# Mutating a minibinder against a VgrG3-like spike protein

The target was an Enterobacteriaceae type VI secretion spike protein with a VgrG3-like C-terminal domain, modelled with this sequence: MQFDKLVAHTLSETNVDIRYHSHTLNDVVWSTAVQHDHLNNMVINAIKTVGGDVSESKEYDRKLITAIYDGRGRKNDDGNLTYLSKNSKKVQDGVSGRFISEKKEALGRLKDESDY

The starting binder had 75 residues: SLEKWQKEYIAQAKEYIAQLEELAKTADPDQAKSIKFMKDEYYGMISKIENGLDYKKPFRELLQQAKDVIEEIQQ

In silico complex, binder last:
Amino acid sequence: MQFDKLVAHTLSETNVDIRYHSHTLNDVVWSTAVQHDHLNNMVINAIKTVGGDVSESKEYDRKLITAIYDGRGRKNDDGNLTYLSKNSKKVQDGVSGRFISEKKEALGRLKDESDY
Amino acid sequence: SLEKWQKEYIAQAKEYIAQLEELAKTADPDQAKSIKFMKDEYYGMISKIENGLDYKKPFRELLQQAKDVIEEIQQ
């Protein structure tokens, strides 16, 4: 239910319909919707960074996945993650490193995904 | 079906979620934000595993991060 709302909102704001993109991108967007309901703009902001809908391609999806994870790991002007700004540097650096690890796994999976 | 490591990591995640939920009962606003973030991250990671994705290293990193957050709140 939350995924369908995110997909519909994304389509209305950007004219990008995530459902017609790779399975890997759909999994990334789905997990983003589960994890960050209060951050519904993250996928939309990533699309605005990459650019509007181009014919579905792995290259577009690669750029979008990268932008999503870069947005998840973005630090404020004071050098802190938004959601963990009062946690230690150890925790924040660990979370940032995990987003890099998750990005790497997702991009590897996209590269190996067969075309439909 | 899940592999042995996936079942073990999900079981550990559920245990940390239970600890975070107990801590949430007395959390200040900043602690509550960290707790919600960690719980949301766990639910997303469990979903990836249940859909057959191999995210072992990021899952292990998340387990360590939850442990560290719990310890910081309990100080």
């Amino acid at each position: 239910m939350q995924f369908d709302k995110l997909v519909a909102h994304t389509l209305s704001e950007t004219n990008v319909d995530i459902r017609y993109h790779s399975h890997t991108l759909n999994d990334v967007v789905w997990s983003t919707a589960v994890q960050h309901d209060h951050l519904n703009n993250m996928v939309i902001n990533a699309i605005k960074t990459v650019g509007g809908d181009v014919s579905e391609s792995k290259e577009y999806d690669r750029k979008l996945i990268t932008a999503i994870y870069d947005g998840r790991g973005r630090k404020n002007d004071d050098g802190n993650l938004t959601y963990l700004s009062k946690n230690s540097k150890k925790v924040q650096d660990g979370v940032s490193g995990r987003f890099i690890s998750e990005k790497k796994e997702a991009l590897g999976r996209l590269k190996d995904e067969s075309d439909y | 079906s899940l592999e042995k490591w996936q079942k073990e990591y999900i079981a550990q995640a559920k245990e940390y979620i239970a600890q975070l939920e107990e801590l949430a009962k007395t959390a200040d606003p900043d602690q509550a934000k960290s707790i919600k973030f960690m719980k949301d991250e766990y639910y997303g990671m469990i979903s990836k595993i249940e859909n057959g994705l191999d995210y072992k290293k990021p899952f292990r990193e998340l387990l360590q991060q939850a442990k560290d957050v719990i310890e910081e709140i309990q100080q």

The site was mostly helical. On the target, W30 and V34 offered nonpolar surface near polar D27, Q35 and H38, while Y83, L84, V95 and F99 formed another hydrophobic patch. Target R72, R98, E102, E105 and R109 supplied mixed charges. The binder met this surface with helices 2 and 3 and their connecting loop.

All structures and binding outcomes here are predictions, with no affinity measurements behind them. Each mutant was made from the template, meaning the best design up to that point, and compared with it. Residues below belong to the binder unless marked as the target's.

## 1. S47→L and P58→Q

S47→L with P58→Q was predicted to strengthen binding. On helix 2, serine had only grazed target W30, whereas leucine lay against target W30, S31 and V34. On helix 3, glutamine gave up proline's contact with target E105 but added a hydrogen bond to target S101. Either the nonpolar burial or the new bond could have helped, and both mutations entered the template.

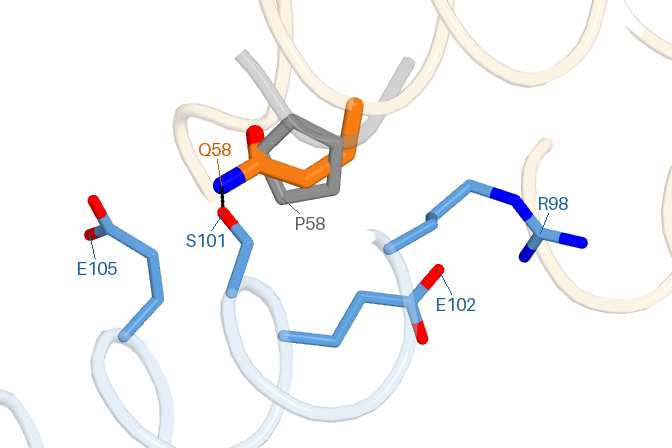
P58→Q, with the old side chain in gray, the new one in orange, and target R98, S101, E102 and E105 in blue. Only one of the repeated predictions is pictured each time, with dashes for its possible hydrogen bonds; the text follows the consensus of the predictions, so the two can differ.

## 2. D40→Y and Y55→R

Predicted binding was much weaker with D40→Y and Y55→R. Tyrosine at 40, on helix 2, kept the contact with target Q35 and also reached target H36. In the loop, arginine formed a salt bridge with target E105 but lost tyrosine's packing against target E102 and its hydrogen bond to that residue's backbone. The new contacts apparently did not compensate.

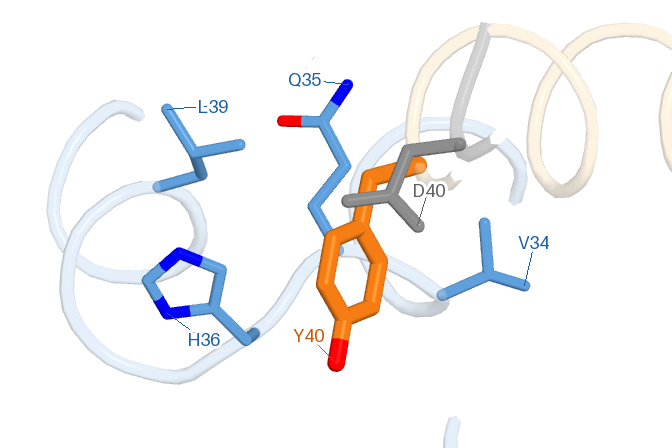
D40→Y beside target V34, Q35, H36 and L39.

## 3. D30→K and D54→I

The pair D30→K and D54→I was computed to be unfavorable. Residue 30, on helix 2, rested against target K86 before and after, so the mutation put a positive charge where a negative one had faced that lysine. Isoleucine in the loop lost aspartate's faint contact with target E105. Charge repulsion was a plausible but unproven cause.

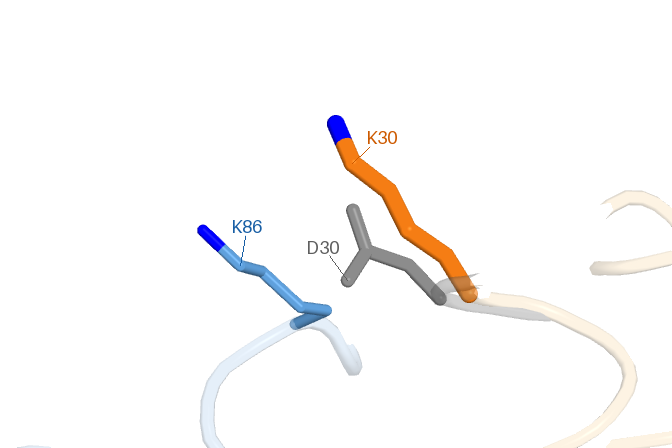
D30→K next to target K86.

## 4. E41→V and E61→I

The mutant carrying E41→V and E61→I was predicted to bind far more weakly. From helix 2, E41 had formed salt bridges with target R72 and R98 and a hydrogen bond to target H36, none of which a valine side chain can make. E61, on helix 3, had only brushed target R98. The mutant could not be placed reliably on the target, so its contacts were unknown.

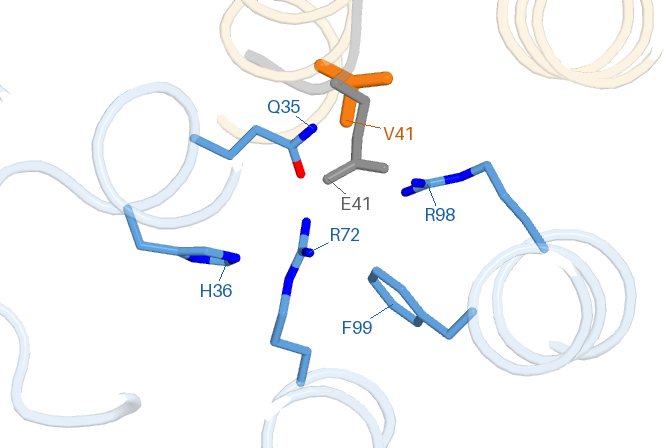
E41→V among target Q35, H36, R72, R98 and F99.

## 5. L47→N and L62→G

Predicted affinity was lower after L47→N and L62→G. Asparagine still met target W30 and V34, but offered them a polar amide and no longer touched target S31. Glycine removed most of the packing between position 62 and target R98, and may also have loosened helix 3.

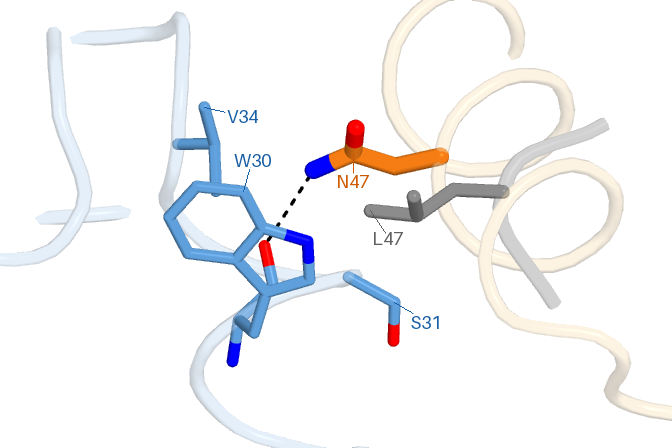
L47→N against target W30, S31 and V34.

## 6. L53→M

On its own, L53→M was computed to be favorable. Leucine in this loop position had leaned on target R109, while methionine reached target E105 and A106 as well. A longer, unbranched side chain probably followed the surface more easily. M53 was carried forward in the template.

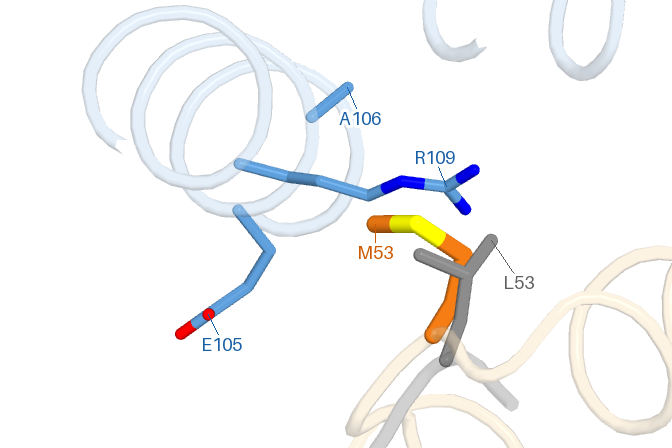
L53→M near target E105, A106 and R109.

## 7. E41→Q and Q65→T

Predicted binding was stronger with E41→Q and Q65→T. Glutamate had paired with target R72 and R98, but also sat near the negative charge of target E102. Neutral glutamine avoided that repulsion and hydrogen-bonded to target Q35 and R98. On helix 3, threonine lost the bonds from Q65 to target R98 and the target G94 backbone, leaving only glancing contacts.

Elsewhere, K48 gained a salt bridge to target D27 and a hydrogen bond to target S31, and no longer sat close to target R72. Better charge matching may explain the result, although neither mutation was tested alone. Both joined the template.

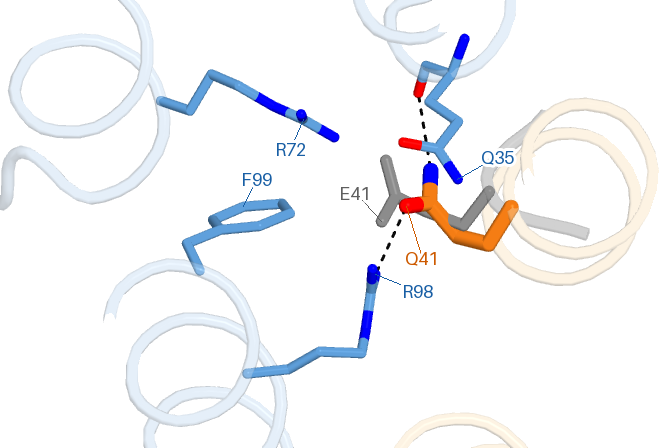
E41→Q with target Q35, R72, R98 and F99.

## 8. Y55→L and E61→F

Together, Y55→L and E61→F were predicted to weaken binding. Tyrosine had spanned target E105, A106 and R109, and leucine kept only the first of these. Phenylalanine at 61 still lay on target R98 but could not replace glutamate's hydrogen bond to target S101. Either loss could have mattered.

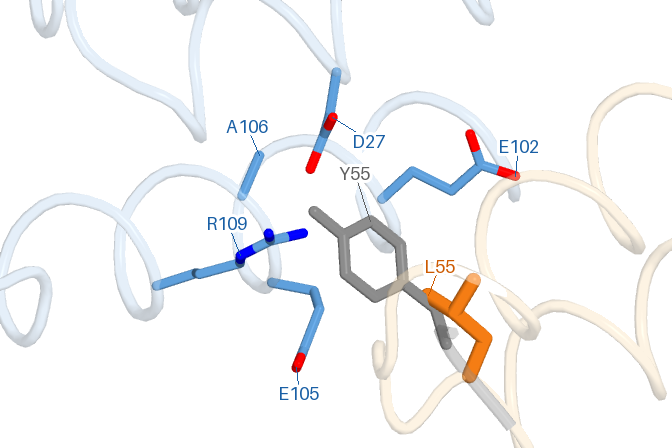
Y55→L near target E102, E105, A106 and R109.

## 9. D30→N and N51→H

D30→N with N51→H gave a much lower predicted affinity. Residue 30 stayed against target K86, now without a complementary charge. Near the end of helix 2, N51 had hydrogen-bonded to target D27 and, through its backbone, to target H23. Histidine lay against target W30 instead, while L47 lost its contact with that ring, suggesting that this end of the interface had rearranged.

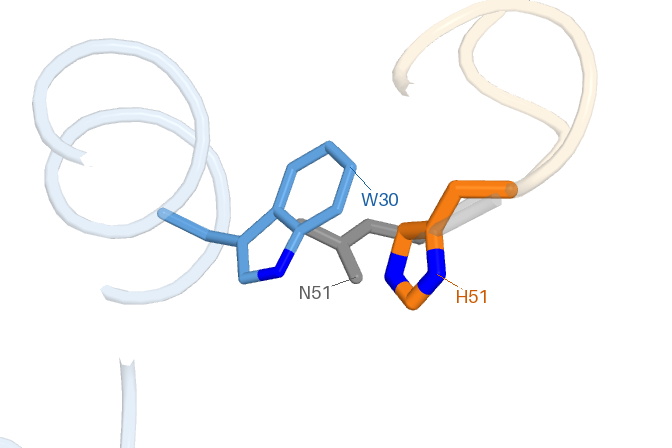
N51→H beside target W30, with the old binder overlaid on the new pose.

## 10. K36→R and D40→S

With K36→R and D40→S, the binder was predicted to bind more weakly. Arginine preserved the charge on helix 2, yet lost lysine's salt bridge to target D37 and found no stable partner. Serine exchanged aspartate's hydrogen bond to target H38 for one to the target Q35 backbone. Both mutations thus removed links to the same target loop.

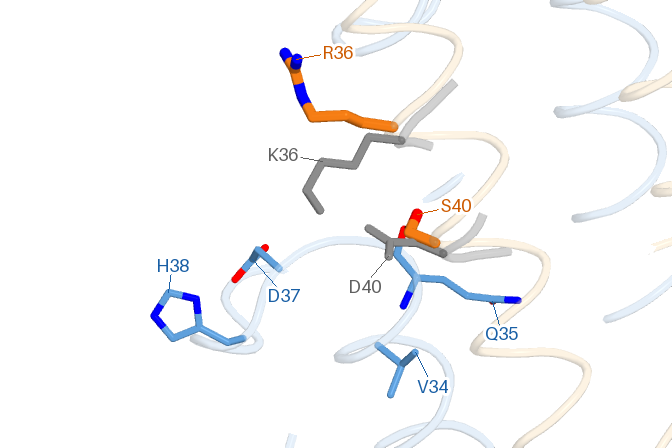
D40→S and K36→R with target V34, Q35, D37 and H38.

## 11. F37→L

The single mutation F37→L was computed to be strongly unfavorable. The phenyl ring had projected from helix 2 onto target Y83, L84 and V95, and without it no dependable model of the complex emerged. Leucine is also hydrophobic, so the patch probably needed the ring's size or flat shape.

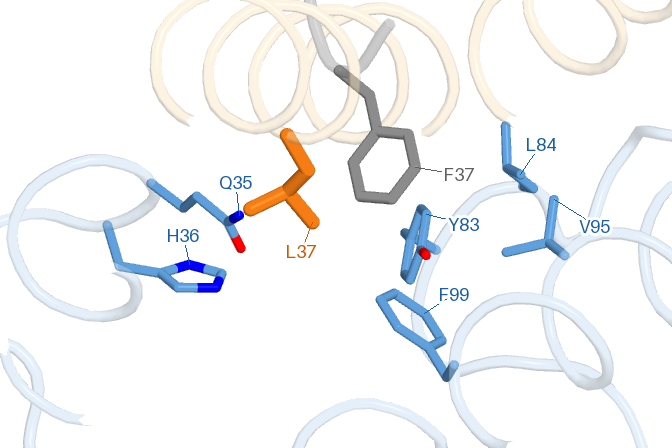
F37→L among target Y83, L84, V95 and F99.

## 12. D40→E

D40→E alone was predicted to weaken binding greatly. Glutamate lost the hydrogen bond to target H38 and pressed against target D37, a like charge that aspartate had merely been near. Farther away, K48 lost its bonds to target D27 and S31. Since the charge was unchanged, side-chain length appeared to be the problem.

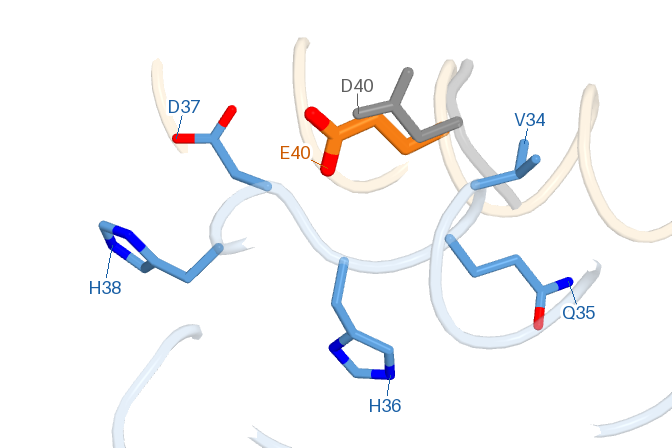
D40→E beside target Q35, H36, D37 and H38.

## 13. M45→A and Q58→N

Predicted binding was far weaker for M45→A with Q58→N. M45, on helix 2, had made only marginal contact with target Q35 and E102, and alanine made less. Q58 had lain across target R98, S101 and E102, bonding to both the side chain and backbone of that serine. The shorter asparagine engaged only target E102. Lost reach was a reasonable explanation, though the alanine may have contributed.

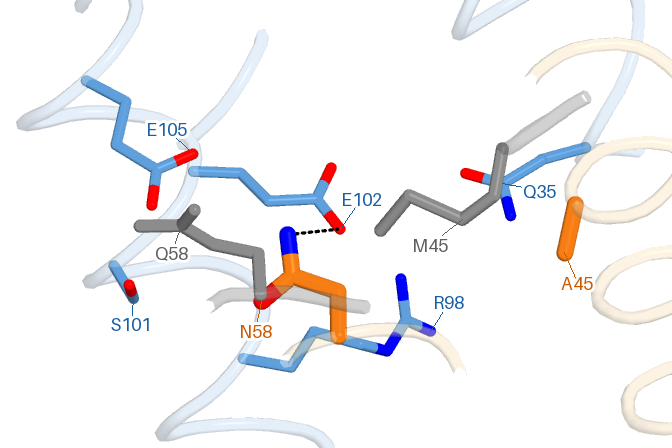
Q58→N and M45→A with target Q35, R98, S101 and E102.

## 14. M45→L and E61→Q

M45→L and E61→Q left predicted affinity essentially unchanged. Leucine skimmed target Q35 and E102 as methionine had. Glutamine preserved both the packing against target R98 and the hydrogen bond to target S101, suggesting that position 61 did not need a charge. The template was kept.

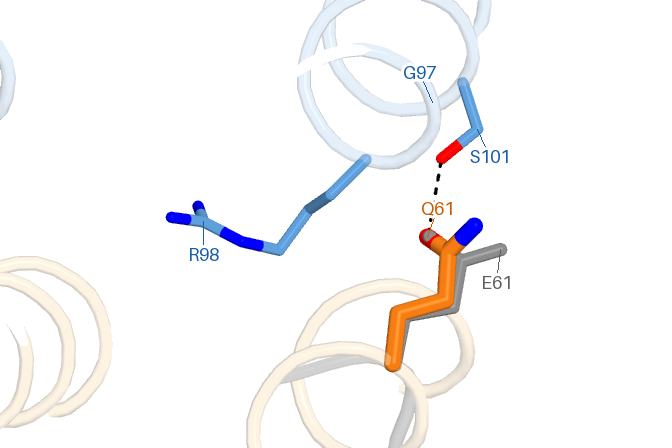
E61→Q near target G97, R98 and S101.

## 15. M53→Q

M53→Q was computed to be roughly neutral. In this template, methionine touched target H23, T24, D27 and R109, whereas glutamine retained only target D27. The contacts did not explain this tolerance, though both side chains are long and flexible. M53 stayed in the template.

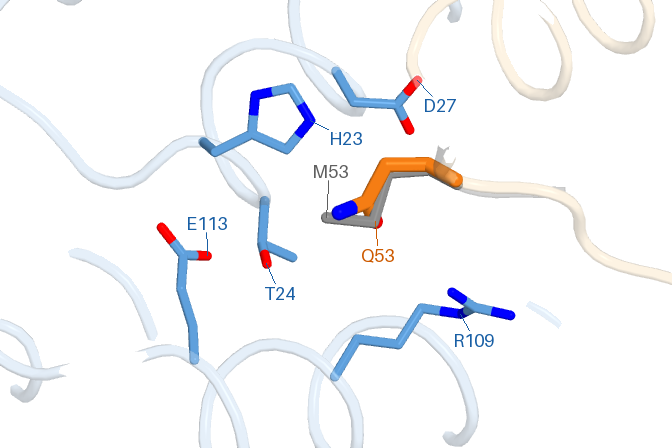
M53→Q among target H23, T24, D27 and R109.

## 16. Y55→F and K57→M

Combining Y55→F with K57→M was predicted to weaken binding sharply. Phenylalanine stayed on target E105 and R109 but exchanged target A106 for target E102. On helix 3, methionine lost lysine's slight contact with target S101. These small local changes did not readily account for so large an effect, although K48 also lost its salt bridge to target D27.

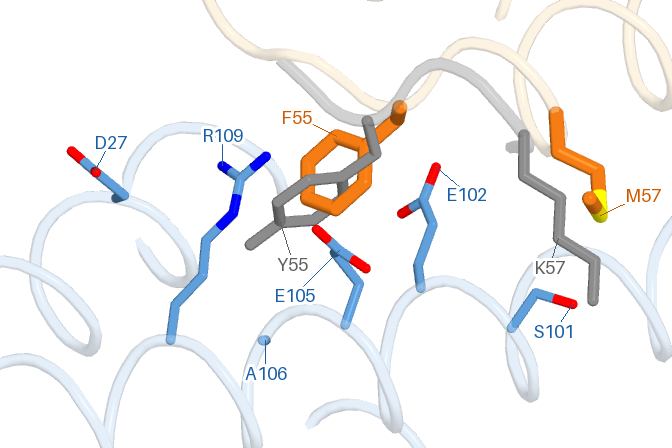
Y55→F and K57→M with target S101, E102, E105, A106 and R109.

## 17. D40→E and D54→E

Predicted affinity was much lower with D40→E and D54→E. Glutamate at 40 again lost target H38 and crowded target D37. In the loop, residue 54 lost its backbone hydrogen bond to target R109 and only grazed target E105. D40→E had been very unfavorable by itself, so the effect of D54→E remained unclear.

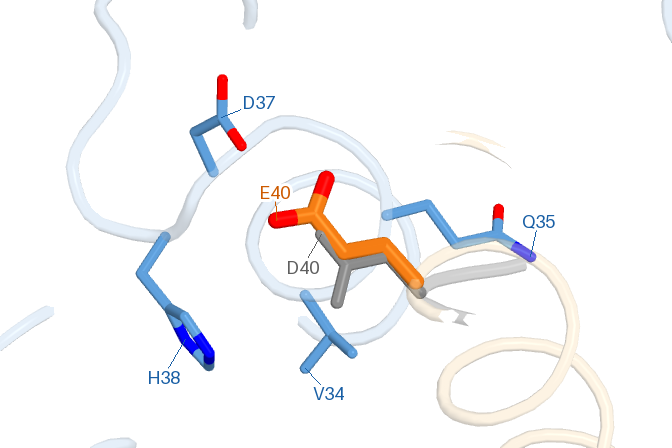
D40→E alongside target V34, Q35, D37 and H38.

## 18. Q41→E and Y55→L

Q41→E with Y55→L was computed to be highly unfavorable. Glutamate recovered its salt bridges to target R72 and R98 but gave up the bonds to target Q35, and K48 again sat near target R72. Leucine lost target A106 and R109. The penalty exceeded that of mutant 8, which shared Y55→L, hinting that glutamine suited position 41 better, although mutant 8 also carried E61→F.

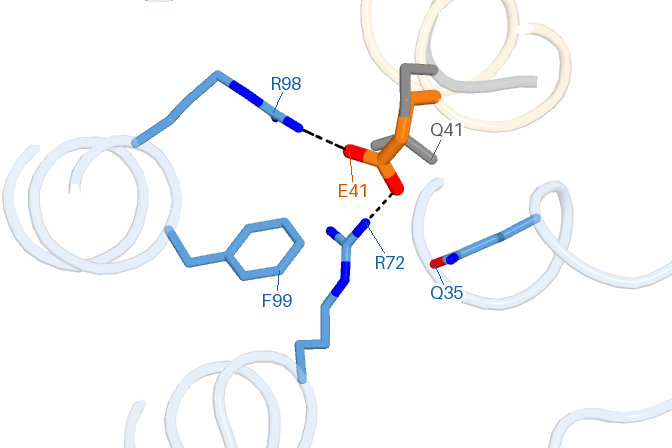
Q41→E amid target Q35, R72, R98 and F99.

## What the target wants from a binder

The best design was mutant 7, which carried S47→L, P58→Q, L53→M, E41→Q and Q65→T. Its interface was modelled with confidence, and it was predicted to bind far more tightly than the starting binder.

Its sequence was: SLEKWQKEYIAQAKEYIAQLEELAKTADPDQAKSIKFMKDQYYGMILKIENGMDYKKQFRELLQTAKDVIEEIQQ

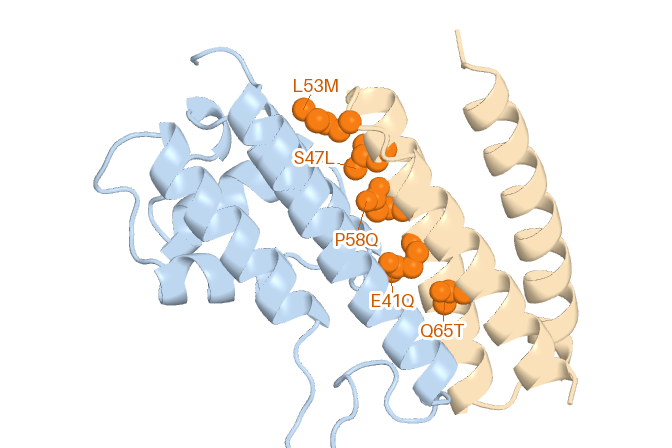
The final complex, with the target in pale blue, the binder in pale orange and the mutated side chains as orange spheres.

On helix 2, the predictions favored phenylalanine at 37 against target Y83, L84 and V95, and a short aspartate at 40 bonded to target H38. Single mutations supported both choices. Paired mutations pointed less directly to leucine at 47 on target W30, neutral glutamine at 41 between target Q35 and R98, and lysine at 36 opposite target D37. In the best model, K48 and N51 both engaged target D27.

In the loop and helix 3, the predictions favored a long, flexible residue at 53, either methionine or glutamine. With less certainty, they favored tyrosine at 55 across target E105, A106 and R109, and hydrogen bonds to target S101 from glutamine at 58 and glutamate or glutamine at 61.

They argued against shrinking the ring at 37, lengthening the acid at 40, and bringing like charges toward target K86 or E102. Added salt bridges did not guarantee higher predicted affinity, and even conservative substitutions could be costly where a side chain's length and shape already fitted the site.